Designing a minibinder against a pyrophosphokinase

The target is 2-amino-4-hydroxy-6-hydroxymethyldihydropteridine pyrophosphokinase from Marinifilaceae.

Target sequence: MAKVIFLIGGNLGDREQILKDSANYLEKDIGKVNQCSSIYETEPWGFEHELNFLNQVLAIETKLSPLEVLERTQSIEKIMGRIRKKNRYSERTIDIDILFYDSQIYHSDHLEIPHPRIQERMFALMPMNEILPDLVHPILNKTINELFNECQDKLEVKRFV

Starting binder sequence: SEDEVFDILDENPDLTEEEIAELFKKYMPGAKQVEINGVDKIKYEDEDGKTLVIPIEFLMPEN

Computed backbone of the complex, before any changes:
């Protein structure tokens, strides 16, 4: 069994429901959700509040390999995204990023683990710090809490209420 | 094409799992039905070269 850390995010439509549906698909097809962060809100590049990103971190236990996990996340993204081609009034985009796969370092044309530039992104670090503060980044050799405290990202991130 | 398959799925919410599998095989070159841990899935490669493995039940309407 491997521990995989996901960042799920959405910025269009019913963002809370999109995160919930994504978590349900992930649990059904990849593995048991062991930890789930609060939902965090960020203001992306010039967007107004109602179009802000919501992000959430999940820790999932799986028997799948890193590439098998990627196949599943891409499949879930495909399914959840198909409505936008048929309903121009309700576009949905969901991002399911693999942040970590145990302490493995994986590089290919299609998959990079740990996910690049986690240390520069408060929208990933804040939810991770909530549930996984002691997790060690295998390349940077720092805990998530250390990366969180060092982060220079000026983008405001708040717990979503 | 992939768009053709999803268009047909959206227009035909009553398709059975078997009919959905045959639809993918007809319109997506190399698509195949696989069973993983007792779950029937469609495995195929999209236009961007990504390998997708979709449980057929995820392609059925919810409710």
């Amino acid at each position: 069994m491997a521990k995989v850390i996901f960042l799920i995010g959405g910025n269009l439509g019913d963002r809370e429901q999109i995160l919930k549906d994504s978590a349900n698909y992930l649990e059904k097809d990849i593995g048991k959700v062991n930890q789930c962060s609060s939902i965090y809100e960020t203001e992306p590049w010039g967007f107004e509040h109602e179009l802000n990103f919501l992000n959430q971190v999940l820790a999932i236990e799986t028997k799948l390999s890193p590439l098998e996990v990627l196949e599943r996340t891409q499949s879930i993204e495909k399914i959840m995204g198909r409505i936008r081609k048929k309903n121009r009034y309700s576009e949905r985009t969901i991002d399911i990023d693999i942040l970590f796969y145990d302490s493995q370092i994986y590089h290919s044309d299609h998959l990079e683990i740990p996910h690049p530039r986690i240390q520069e992104r408060m929208f990933a670090l804040m939810p991770m710090n909530e549930i996984l503060p002691d997790l060690v980044h295998p390349i940077l050799n720092k805990t998530i809490n250390e990366l969180f405290n060092e982060c220079q990202d000026k983008l405001e991130v708040k717990r979503f209420v | 094409s992939e768009d053709e398959v999803f268009d047909i799925l959206d227009e035909n919410p009553d398709l059975t799992e078997e009919e959905i599998a045959e639809l993918f095989k007809k319109y997506m070159p190399g698509a195949k039905q696989v069973e993983i841990n007792g779950v029937d899935k469609i495995k195929y490669e999209d236009e961007d070269g990504k390998t997708l493995v979709i449980p057929i039940e995820f392609l059925m309407p919810e409710n």

Every structure and binding outcome here comes from computation, not experiment.

1. Q: Lys41, on the binder's second strand, forms a salt bridge with target Asp29 and lies near the like-charged target Arg72. What does K41R do? A: The mutant is predicted to bind better and becomes the working design. Arg41 keeps the bridge and now packs against Arg72, which loses its contact with binder Val53. Arginine's broad, flat end may make that packing worthwhile despite the shared charge.

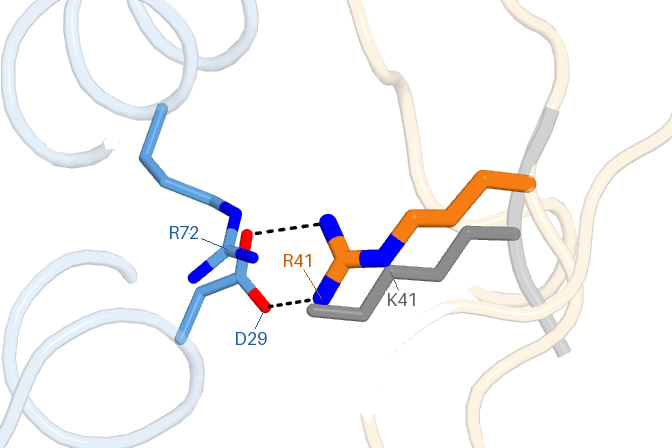
K41R beside target Asp29 and Arg72, with the old side chain in gray, the new one in orange and target residues in blue. In every panel, a dashed line is a polar contact in that particular model; only those that persist from model to model count as bonds in the text.

2. Q: Glu2, in the binder's first helix, rests against target Lys78 and pairs with its charge. How does E2Q fare? A: It is expected to be a far weaker binder, and the prediction finds no reliable placement for it. Glutamine is similar in size but neutral, suggesting that the negative charge matters.

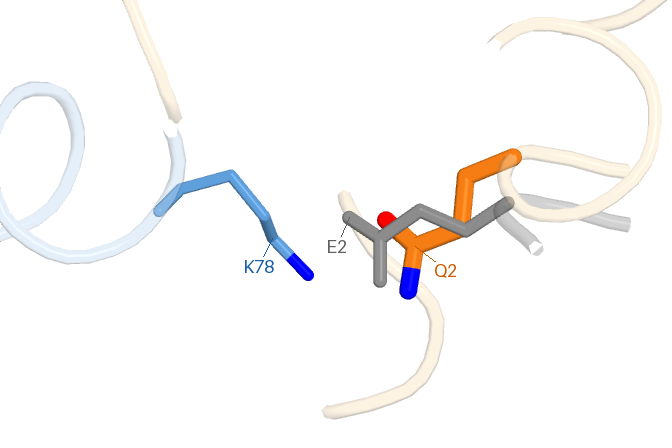
E2Q with target Lys78.

3. Q: Phe6, in the same helix, lies against target Arg82. What follows from F6E? A: The mutant comes out far behind in the prediction. Glu6 still touches Arg82 and adds a salt bridge to target Lys85, but binder Glu2 stops packing on target Lys78. An exposed charge pair is probably a poor substitute for an aromatic ring against arginine.

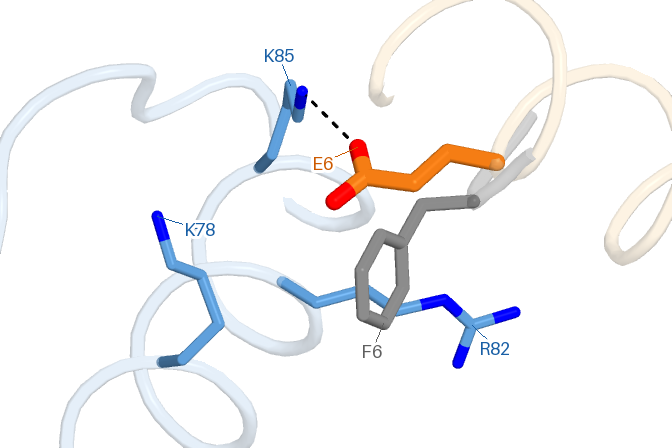
F6E with target Lys78, Arg82 and Lys85.

4. Q: Pro55, on the binder's third strand, only grazes target Asp29. What happens with P55L? A: Predicted binding is much worse. Leu55 makes fuller contact with Asp29, while binder Lys50 loses target Gln74. A greasy side chain offers little to a carboxylate, and proline's rigidity may help shape the strand's end.

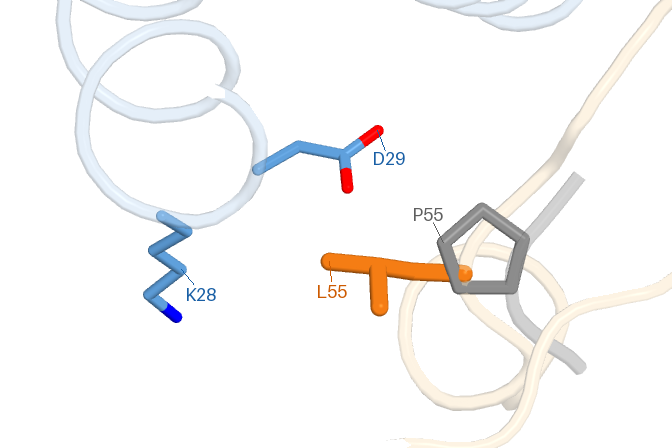
P55L with target Lys28 and Asp29.

5. Q: Binder Arg41 bridges to target Asp29 and leans on target Arg72. What is the effect of R41I? A: This mutant is predicted to bind far more weakly. Ile41 scarcely reaches Arg72, and although binder Val53 regains that residue, binder Asp46 stops packing on target Lys78. The likely cost is the lost Asp29 bridge, which both lysine and arginine supply.

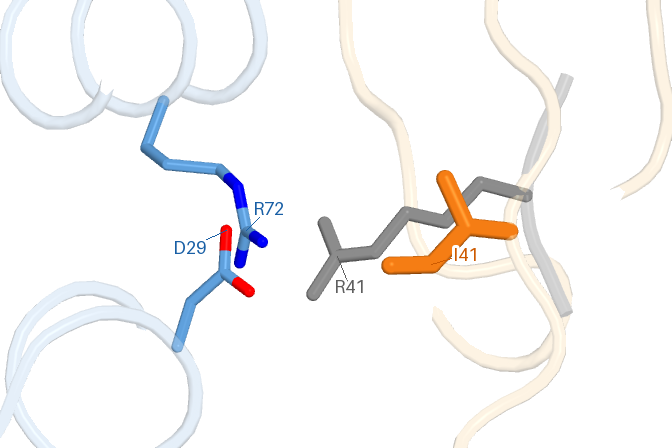
R41I with target Asp29 and Arg72.

6. Q: Val53, on the binder's third strand, contacts target Glu71 and makes a backbone hydrogen bond to target Ser75. How does V53L compare? A: It falls far behind in the prediction. The hydrogen bond survives, but neither Leu53 nor binder Thr51 packs on Glu71. Compact, strand-favoring valine probably lets this strand lie closer to the target helix.

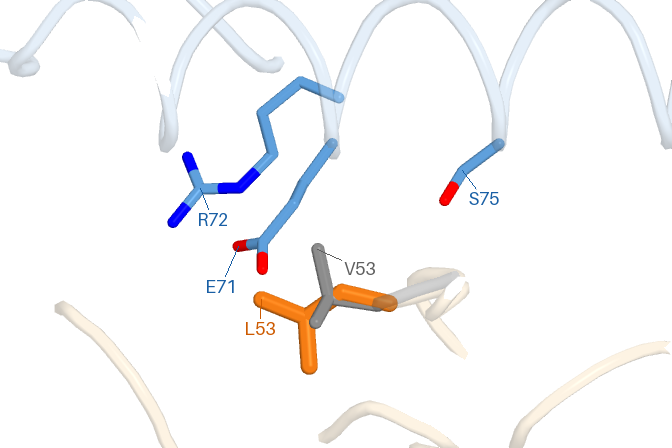
V53L with target Glu71, Arg72 and Ser75.

7. Q: Thr51, on the same strand, also touches target Glu71. What does T51R bring? A: A weaker binder is expected. Arg51 touches Glu71 without forming a salt bridge, and binder Arg41 no longer packs on target Arg72. Opposite charges need suitable geometry to pair, and the shorter threonine may simply fit better.

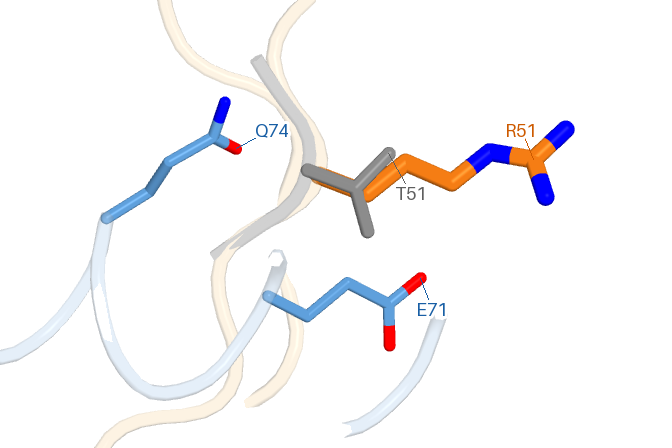
T51R with target Glu71 and Gln74.

8. Q: Leu52, also on that strand, sits against target Gln74 and Lys78. What about L52I? A: Predicted binding is about the same, and the working design keeps leucine. Ile52 retains both contacts and adds target Ser75, while binder Asn37 gains a hydrogen bond to target Arg72. Either hydrophobic shape seems to serve.

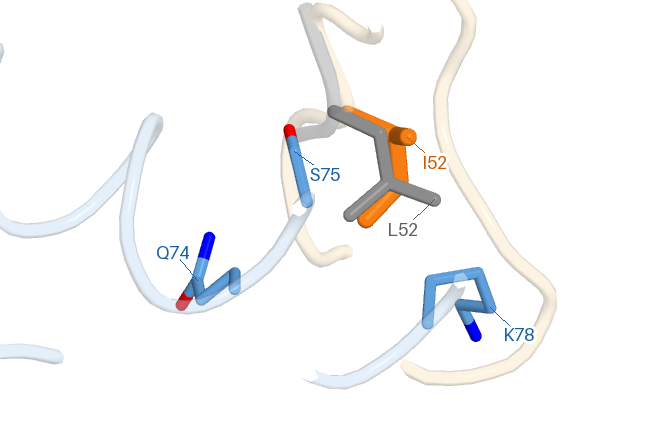
L52I with target Gln74, Ser75 and Lys78.

9. Q: Asp46, on the binder's second strand, packs against target Lys78 and forms a salt bridge with it. How does D46W do? A: It is predicted to bind far worse, with no dependable model of the complex. Lost charge, added bulk or both could be responsible.

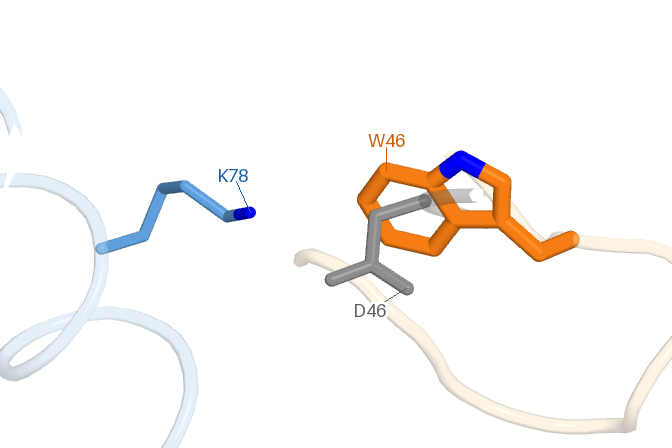
D46W, laid onto the earlier design's pose, with target Lys78.

10. Q: Phe58, in a loop near the binder's C-terminus, contacts target Tyr25, Lys28, Asp29 and Ile79. What does F58W do? A: The mutant is predicted to bind more tightly and becomes the working design. Trp58 keeps Tyr25 and Asp29, and trades Lys28 and Ile79 for target Ile76. Its larger ring may sit more snugly in this partly hydrophobic patch.

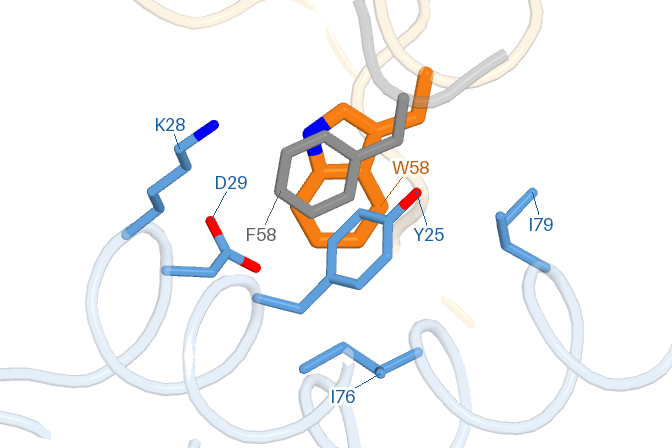
F58W with target Tyr25, Lys28, Asp29, Ile76 and Ile79.

11. Q: Tyr44, on the binder's second strand, just brushes target Lys78. What comes of Y44I? A: A much weaker binder is expected. Ile44 has no lasting target contact, and binder Trp58 picks up target Ile79. These small changes do not explain the result; tyrosine may support the binder's own fold.

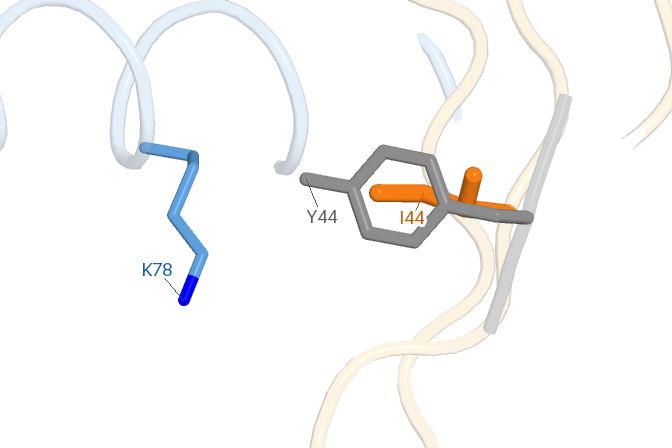
Y44I with target Lys78.

12. Q: Binder Trp58 lies against target Tyr25, Asp29 and Ile76. How does W58L fare? A: It comes out far behind in the prediction. Leu58 reaches only Tyr25, and binder Thr51 loses a backbone hydrogen bond to target Gln74. Leucine apparently cannot span the patch as either aromatic side chain does.

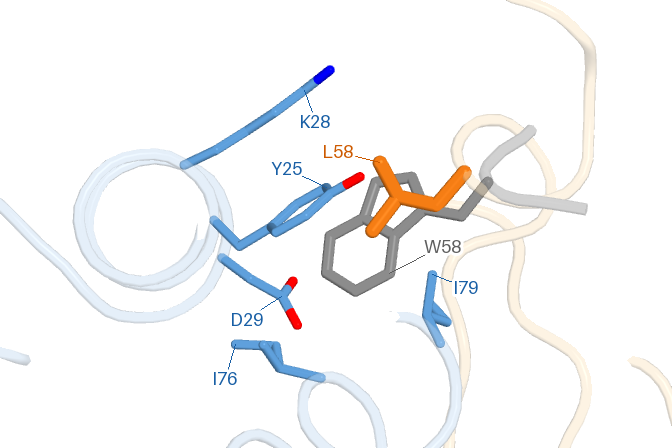
W58L with target Tyr25, Lys28, Asp29, Ile76 and Ile79.

13. Q: Binder Asp46 meets target Lys78 through both packing and charge. What happens with D46E? A: The mutant is predicted to bind more weakly. Glu46 keeps the salt bridge but not the packing. Binder Trp58 gains target Ile79, and binder Thr51 loses its backbone bond to target Gln74. With the charge unchanged, the extra length is the likely problem.

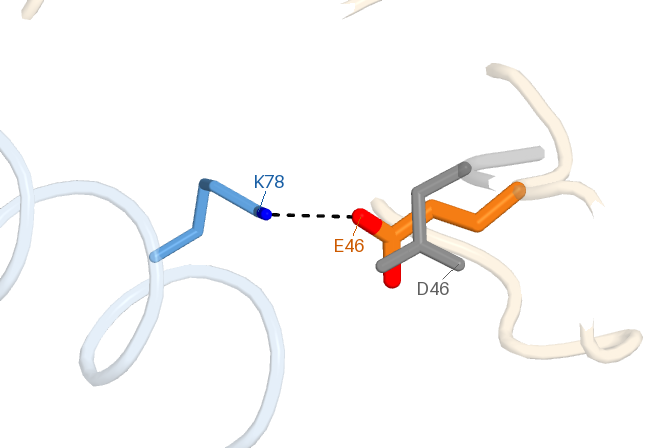
D46E with target Lys78.

14. Q: Asn37, in a binder loop, has no consistent contact with the target. What is the effect of N37D? A: It is expected to be a stronger binder and becomes the working design. Asp37 forms a salt bridge with target Arg72, and binder Asp10 gains packing against target Lys86. The new charge may also ease the repulsion between Arg72 and binder Arg41.

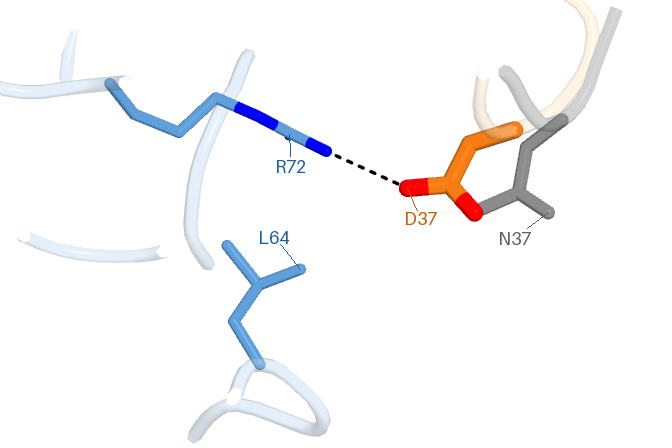
N37D with target Leu64 and Arg72.

15. Q: Binder Trp58 still contacts target Tyr25, Asp29 and Ile76. With Asp37 present, what does W58F do? A: The prediction hardly changes, and tryptophan stays. Phe58 recovers target Lys28 and Ile79 in place of Ile76, while binder Asp10 loses a salt bridge to target Lys86. Tryptophan's earlier advantage therefore looks uncertain or dependent on the rest of the design.

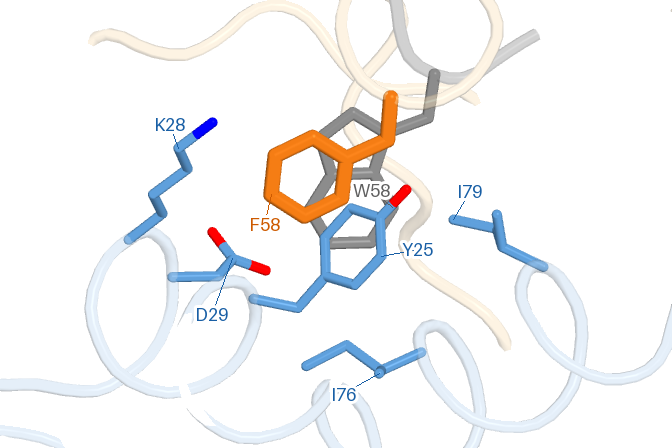
W58F with target Tyr25, Lys28, Asp29, Ile76 and Ile79.

16. Q: Lys50, on the binder's third strand, rests on target Gln74. How does K50Y compare? A: It comes out level in the prediction, so lysine stays. Tyr50 keeps Gln74 and reaches target His110, which also gains a backbone hydrogen bond from binder Gly49. Binder Phe6 picks up target Lys78. However, binder Thr51 loses its bond to Gln74 and binder Val53 loses target Arg72, so gains and losses may cancel.

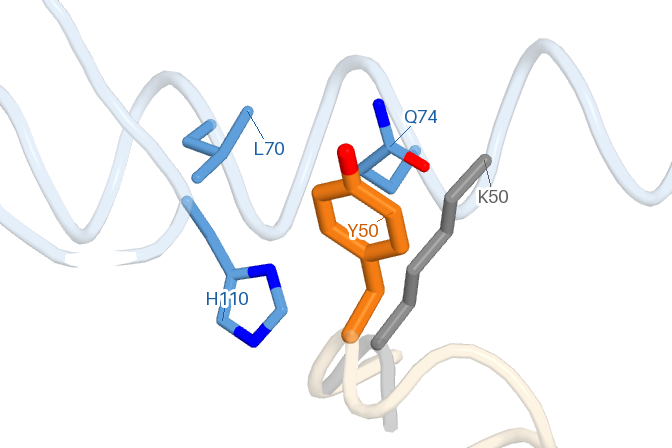
K50Y with target Leu70, Gln74 and His110.

The best design carries K41R, F58W and N37D. It is predicted to bind far better than the starting design, with a confidently modelled interface.

Final binder sequence: SEDEVFDILDENPDLTEEEIAELFKKYMPGAKQVEIDGVDRIKYEDEDGKTLVIPIEWLMPEN

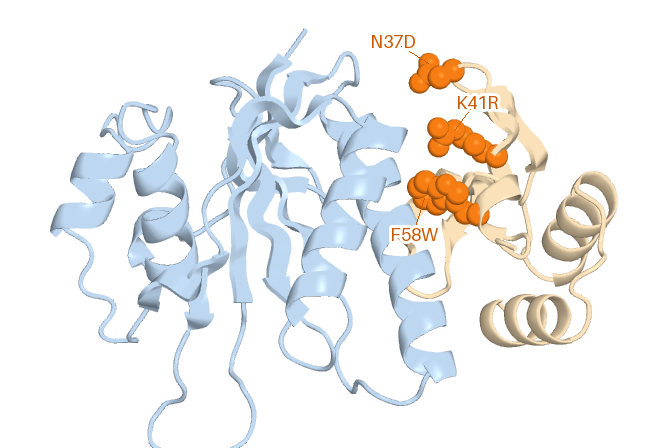
The whole final complex, with the target in pale blue, the binder in pale orange and side chains that differ from the start as orange spheres.

Against this target, the predictions favor a binder strand lying along the helix that holds target Glu71 to Ile79. On that strand they favor compact Thr51 and Val53, leucine or isoleucine at 52, and proline at 55, while position 50 accepts lysine or tyrosine. Binder Ile54 also packs there but goes untested.

Around the strand, they favor matched charges: binder Glu2 and Asp46 for target Lys78, binder Asp37 for target Arg72, and binder Arg41 for target Asp29. They also favor aromatic rings, with binder Phe6 against target Arg82, tryptophan or phenylalanine at 58 against the target's Tyr25 patch, and binder Tyr44 retained despite its slight contact.

The changes to avoid, by these predictions, are removing the charges at binder positions 2, 41 or 46, lengthening the side chains at 46, 51, 53 or 55, and giving up the rings at 6, 44 or 58. A new contact or salt bridge does not by itself ensure better predicted binding.